# Reading a nanobody interface with a DUF4348 protein

The target is a DUF4348 domain-containing protein from Aeromonas, possibly a single domain of it. Its site spans strands, loops and a little helix, mixing hydrophobic side chains, charges and exposed backbone.

Target sequence: MKIPQLFKLVILLFMSSQCIAESCPADSFDDFSRIFINEIEVQTRYTAKPVDIVFYQDLDGDIKEVNESRFFKLSDFPVVSSKGADGDREIKIDKDNLEAVIKGRDSGYQVSLSFSKKDKCWYLVKITDHSM

Starting nanobody: QVQLVESGGGLVQAGGSLRLSCAASGFTLSLYRMAWFRRAPGKEREFVAAISQNGVQTFYTDSVKGRFTISRDHAKNTVSLQMNSLRPEDTAVYYCATPRYILDRYYWGQGTRVTVSA

Backbone model:
Amino acid sequence: MKIPQLFKLVILLFMSSQCIAESCPADSFDDFSRIFINEIEVQTRYTAKPVDIVFYQDLDGDIKEVNESRFFKLSDFPVVSSKGADGDREIKIDKDNLEAVIKGRDSGYQVSLSFSKKDKCWYLVKITDHSM
Amino acid sequence: QVQLVESGGGLVQAGGSLRLSCAASGFTLSLYRMAWFRRAPGKEREFVAAISQNGVQTFYTDSVKGRFTISRDHAKNTVSLQMNSLRPEDTAVYYCATPRYILDRYYWGQGTRVTVSA
């Protein structure tokens, strides 16, 4: 058995493994969060179980924060989108806080997505609905 | 069990006015942000106006600002859309809607038709 041929085989497998073995949709938070927002299958795989949900109720001028934990079913997705019934939305990424903010242009829609890195991949761990 | 029912649509000449109404059953509207959408022939549904839970904040798409006014009435459990200075391009089926929780989905009414003739 020639060592050069075994070495070439190992290099080829190693290079193929590096090209194919990327297990996360993206390495950077900016790229990941944009892919997450736009691709339903990424949302289904990379949403925590459960995910924390925060929203607000305005009861006679008293703003109450409501906190829940939710297990989304497959039929619940997409839970967010860059385009909704209110049209195109703006996406602002805050990599320092691991957040993406999705804001409707004219509609008052505003949702924040909070992410955490687990085992090399980003996961959606909290959704905050700021829409009033 | 949750139902939204629009009314007040009709045929009107350009420059005219209409008032749309949305009545709810099976829930209290004051606990929810409410919106109006419209679907013109051959087009996708588009956002028109929204009003916050307490009625203080209002939002409008650019093409209707200054002409349309969204309002809500706690006592009547209704949301209304006053449409003034109507144009032919306002011709559409108008839908009342409320968000389903935080999911990017809505409860929809059946719609009311508005036709604006030149």

All structures and binding effects here come from computation, not laboratory measurement. Numbering runs sequentially along each chain, without an antibody scheme. Each mutant is made from, and compared with, the current lead, initially the starting nanobody.

## Y106->N

What is the verdict on Y106->N? Detrimental, by prediction. In the binder's CDR3, Y106 rests against target A85, which asparagine hardly reaches. A broad ring probably covers that methyl group better than a short polar amide can. Tyrosine stays.

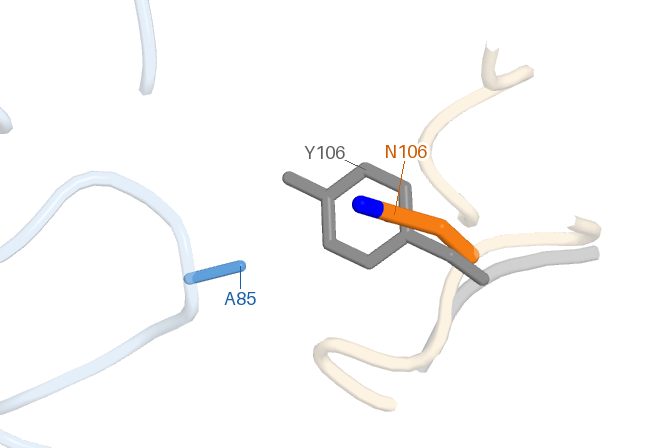
Y106->N beside target A85, with the old side chain gray, the new one orange and target residues blue. Only one of the repeated predictions is pictured each time, with dashes for its possible hydrogen bonds; some don't hold up in repeat predictions, and the text doesn't count them.

## I102->G

Does I102->G damage the interface? No, it is predicted to benefit binding, and this mutant becomes the current lead. The CDR3 isoleucine lies against target I53, I127 and D129, whereas glycine only skims that surface.

The gains appear elsewhere: the backbone of binder Y101 hydrogen-bonds to target R70, binder D104 bonds to the backbone of target S81, and binder F59 meets target D106. Removing the side chain may let the loop settle more favorably.

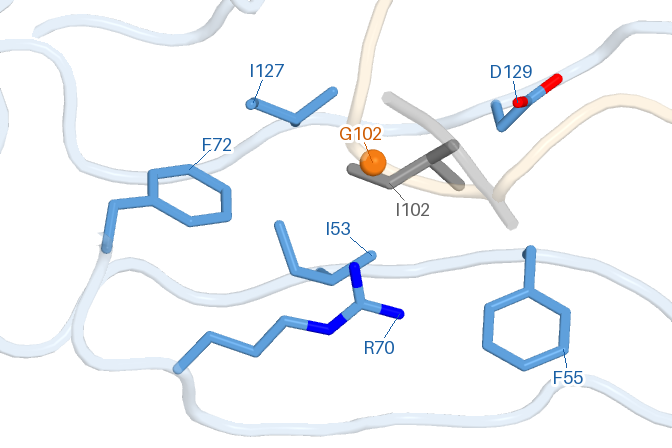
I102->G among target I53, F55, R70, F72, I127 and D129.

## R105->Y

Is a colleague right to expect poorer binding from R105->Y? Yes, predicted binding is far poorer, so arginine stays. From CDR3, R105 hydrogen-bonds to the target backbone at S75, D76, F77 and P78. Tyrosine merely leans on D76, and the bond from binder Y101 to target R70 also goes. Arginine's spread of donors likely suits these carbonyls as a lone hydroxyl cannot.

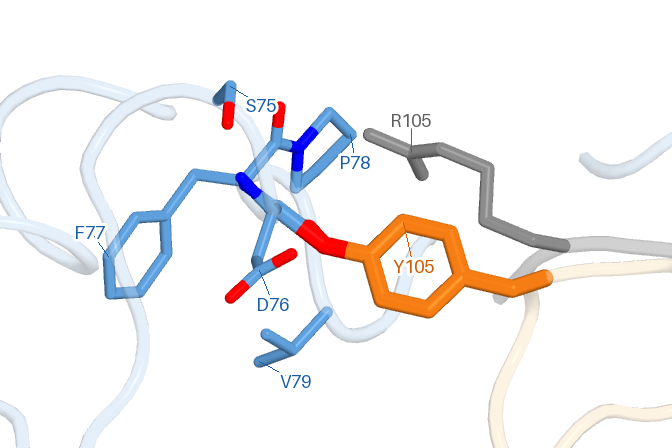
R105->Y with target S75, D76, F77, P78 and V79.

## Q53->W

Which word describes the predicted consequence of Q53->W? Decline, and a large one. In CDR2, Q53 hydrogen-bonds to the backbone of target Y56 and D58. The mutant cannot be placed reliably on the target, so its contacts are unknown. Plausibly, the bulky ring cannot reproduce those bonds. Glutamine is kept.

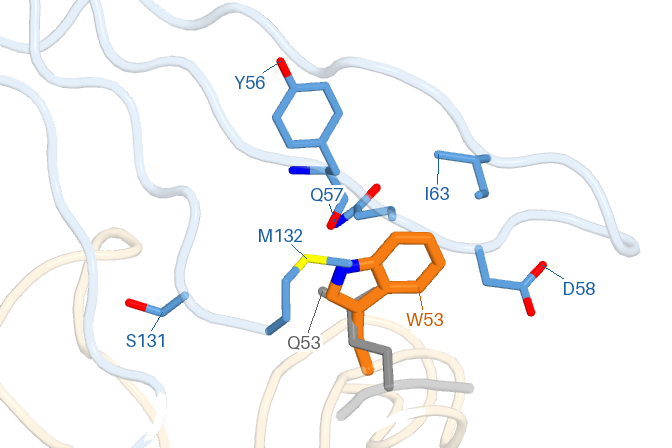
Q53->W near target Y56, Q57, D58, I63, S131 and M132.

## Q53->R

And the verdict on Q53->R? Strongly detrimental in the prediction, leaving the current lead unchanged. Again no trustworthy arrangement of the complex emerges. Arginine can donate hydrogen bonds, so glutamine's fit to the backbone of target Y56 and D58 may also depend on length and shape.

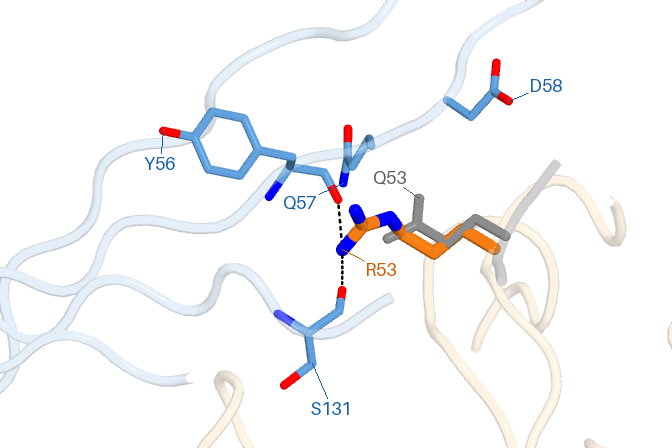
Q53->R near target Y56, Q57, D58 and S131.

## N54->S

Can you tell whether N54->S harms the interface? Predicted binding holds about level. In the current lead, this CDR2 asparagine only brushes target D58, while serine sits against it and forms a hydrogen bond. Binder L31 also meets target L59, but binder R105 loses its bond to the backbone of target P78. These changes may cancel, and serine is not carried forward.

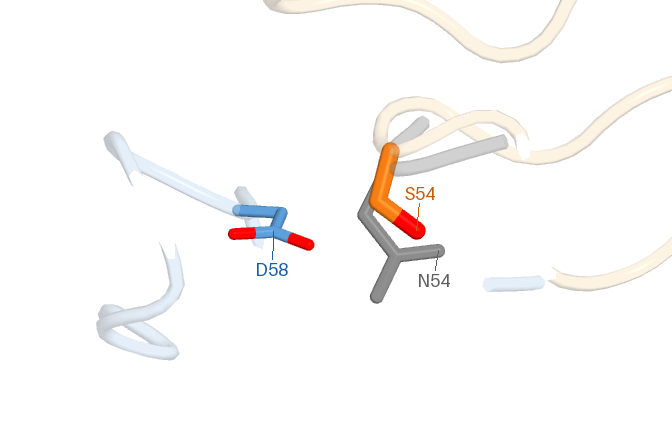
N54->S beside target D58.

## Y101->I

Is it true, as a colleague suspects, that Y101->I binds more poorly? No, it is predicted to bind more strongly, and it becomes the current lead. Both CDR3 residues contact target F55 and bond through their backbone to target R70, though isoleucine gives up contact with target D129.

Meanwhile, binder Q53 gains a backbone-to-backbone bond with target M132, and binder D104 adds a bond to target S81. A smaller hydrophobic group may satisfy F55 while letting the rest seat better.

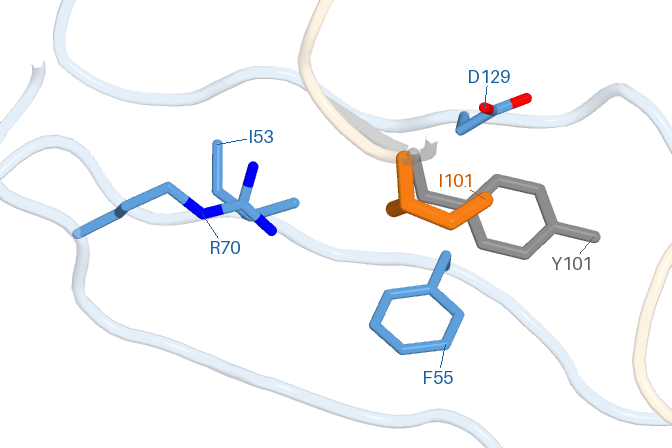
Y101->I among target I53, F55, R70 and D129.

## R105->W

What follows from R105->W? Decline, a steep one in predicted binding. Arginine's bonds to the backbone of target S75 and D76 vanish, and tryptophan only grazes target D86 and R89. A new salt bridge from binder R100 to target D76 does not make up the difference. As with tyrosine, a ring seems a poor replacement for arginine's donors, and R105 stays.

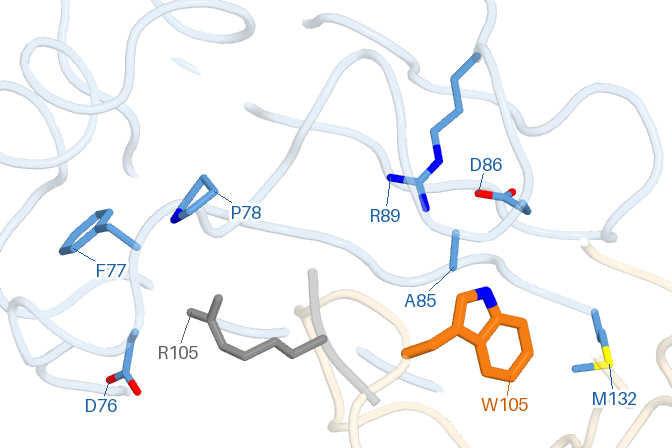
R105->W with target D76, F77, P78, A85, D86, R89 and M132.

## D104->L

How should we judge D104->L? Severely detrimental, as computed. This CDR3 aspartate forms a salt bridge with target R89, bonds to the side chain and backbone of target S81, and nestles against target V79 and V80. The mutant yields no dependable bound structure, but leucine's side chain offers neither charge nor hydrogen bonding, a likely cause. Aspartate remains.

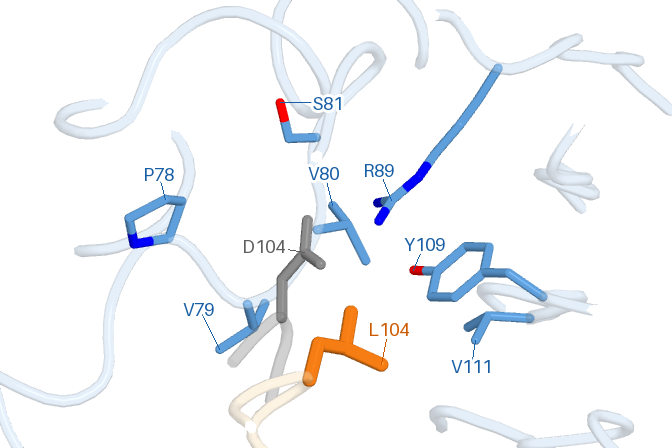
D104->L among target P78, V79, V80, S81, R89, Y109 and V111.

## L103->Y

Would L103->Y damage the interface? No, binding is expected to hold. In CDR3, L103 touches target F72 and D76, and tyrosine keeps both while reaching target R70. Binder R33 trades its bond to the backbone of target S107 for a salt bridge with target D129 and a bond to target S131. With no clear net gain, the current lead keeps leucine.

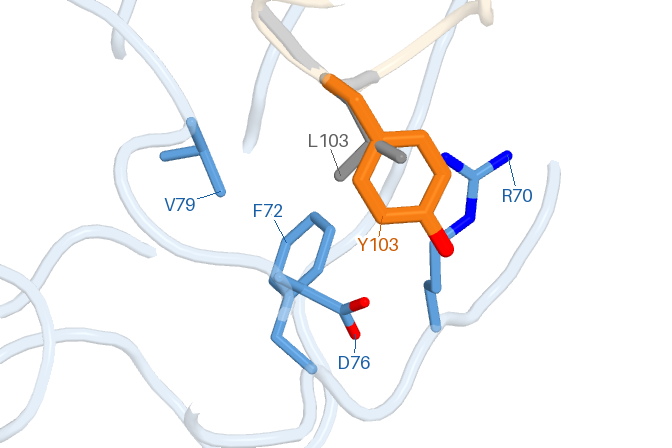
L103->Y with target R70, F72, D76 and V79.

## D104->S

A colleague thinks D104->S weakens binding; do you agree? The prediction does, by a wide margin. Serine still hydrogen-bonds to target R89, touches target V80 and makes a backbone bond with target V79, but the salt bridge and the bonds to target S81 are gone. Taken with leucine, this suggests that the pocket needs a carboxylate and polarity alone is insufficient. D104 is retained.

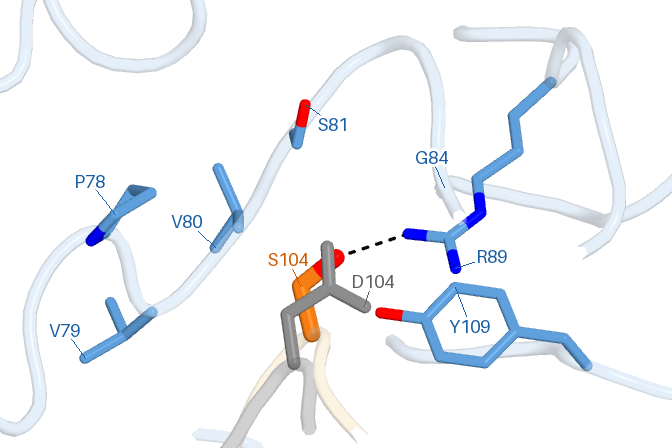
D104->S among target P78, V79, V80, S81, G84, R89 and Y109.

## G102->V

What verdict sums up G102->V? Decline, in modelled binding. Valine restores contact with target I53 and I127, which glycine scarcely meets, and its backbone bonds to target D129. However, binder D104 loses its hold on target V79, V80 and the S81 backbone. As with isoleucine, filling this space appears to cost a more valuable fit nearby, so glycine stays.

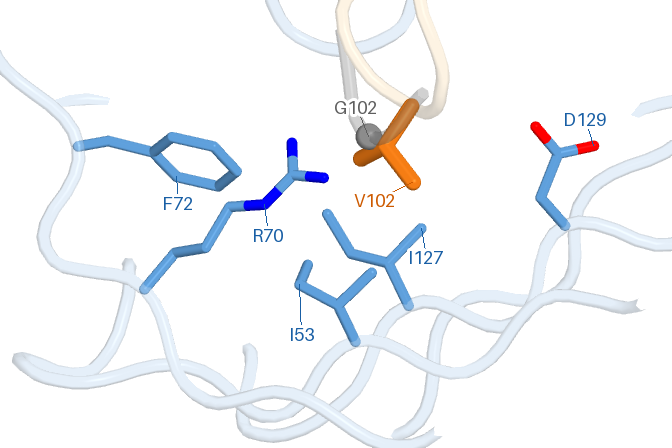
G102->V among target I53, R70, F72, I127 and D129.

## L103->F

Your verdict on L103->F? Highly detrimental, by prediction, and leucine is kept. Phenylalanine leaves target F72 and D76 for target I53, while binder I101 loses its backbone bond to target R70 and binder D104 loses target V79. The loop may be displaced. Size alone cannot be the reason, since tyrosine is tolerated, and the contacts do not explain why such similar rings settle differently.

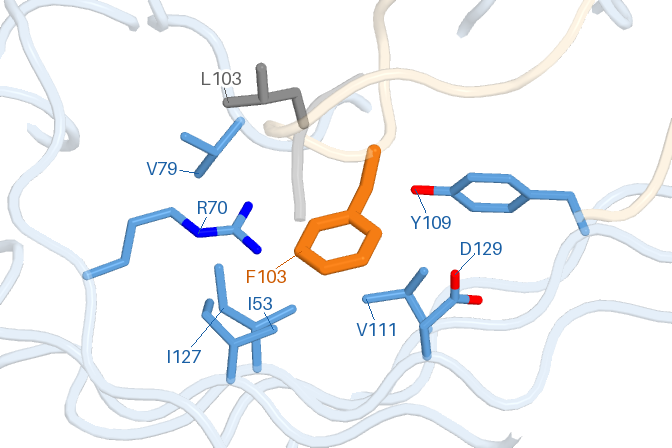
L103->F with target I53, R70, V79, Y109, V111, I127 and D129.

## L29->F

Does the interface suffer from L29->F? No, predicted binding improves, and this mutant becomes the current lead. Neither residue at this CDR1 position makes a lasting target contact, but nearby binder L31 now rests on target Q57. Phenylalanine may shape the loop from within, although the contacts alone do not establish that.

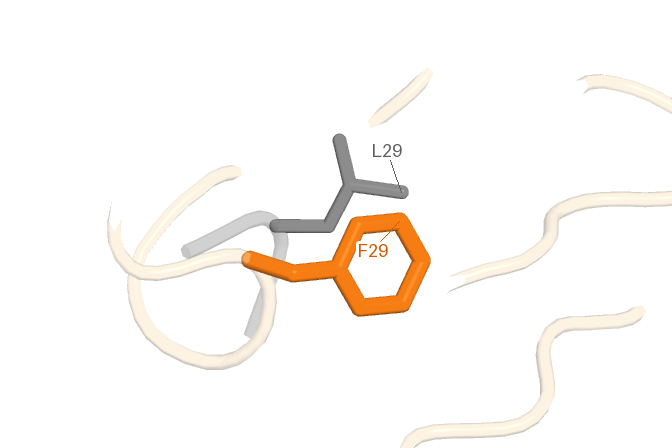
L29->F, with no target residue near enough to be drawn.

## Q53->R revisited

Is a colleague right that Q53->R weakens the current lead, now carrying I101 and F29? Yes, computed binding is poorer. Arginine bonds to the backbone of target Y56 and S131 but lacks glutamine's bonds to the backbone of target D58 and M132. Binder Q57 picks up contact with M132, apparently too little to compensate. Glutamine again seems the better geometric match and stays.

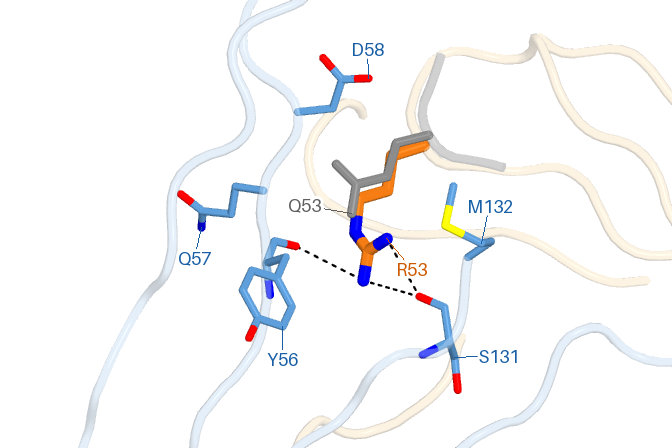
Q53->R with target Y56, Q57, D58, S131 and M132.

## G102->E

Which word fits the effect of G102->E? Decline, predicted to be severe. Glycine lies lightly over target I53, R70, F72, V79 and I127, while the mutant has no reliable placement. Glutamate probably crowds the loop, and it may also bring an unwelcome charge to a largely hydrophobic patch near target D129. Glycine remains.

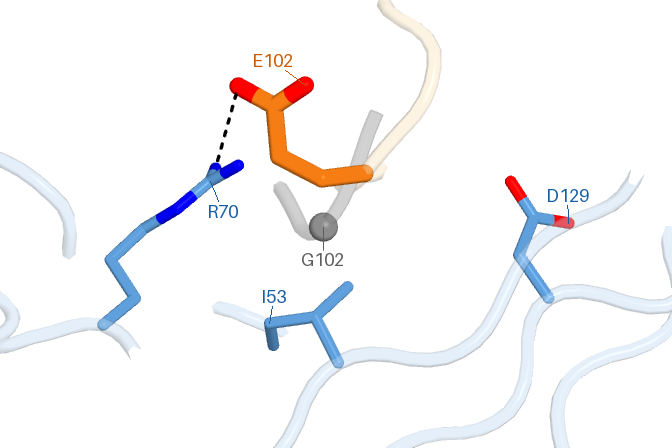
G102->E near target I53, R70 and D129.

## L29->F/Y101->I/I102->G

The best design overall carries L29->F/Y101->I/I102->G. It is predicted to bind far better than the start, with a confidently modelled interface.

Final sequence: QVQLVESGGGLVQAGGSLRLSCAASGFTFSLYRMAWFRRAPGKEREFVAAISQNGVQTFYTDSVKGRFTISRDHAKNTVSLQMNSLRPEDTAVYYCATPRIGLDRYYWGQGTRVTVSA

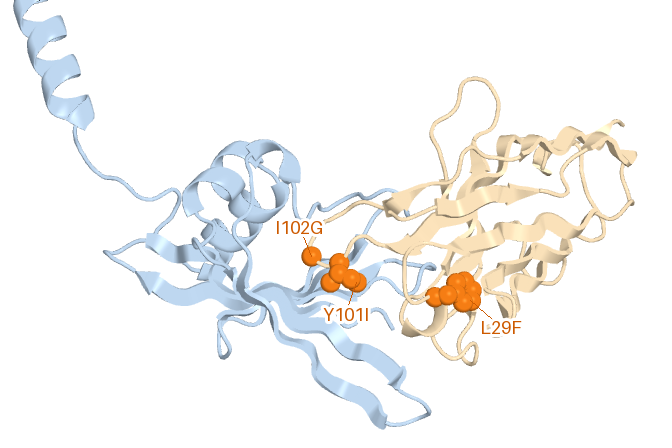
The whole final complex, with the target pale blue, the binder pale orange and side chains that differ from the start as orange spheres.

So what does this target want from a binder? The predictions favor well-matched polar anchors: glutamine at binder position 53 for the backbone of target Y56, D58 and M132, aspartate at 104 for target R89 and S81, and arginine at 105 for the backbone of target S75 and D76.

Around these, they favor isoleucine at 101 against target F55, glycine at 102, leucine or tyrosine at 103 against target F72, and tyrosine at 106 over target A85. Phenylalanine at 29 seems to help indirectly, and position 54 accepts asparagine or serine. Binder R33, F37, F47, F59 and W108 also line the interface, though no substitution tests them.

The predictions argue against adding bulk at 102, removing the charge at 104, or placing tyrosine or tryptophan at 105, tryptophan or arginine at 53, phenylalanine at 103 or asparagine at 106. Extra local contact appears to be a poor trade when it loosens the polar anchors.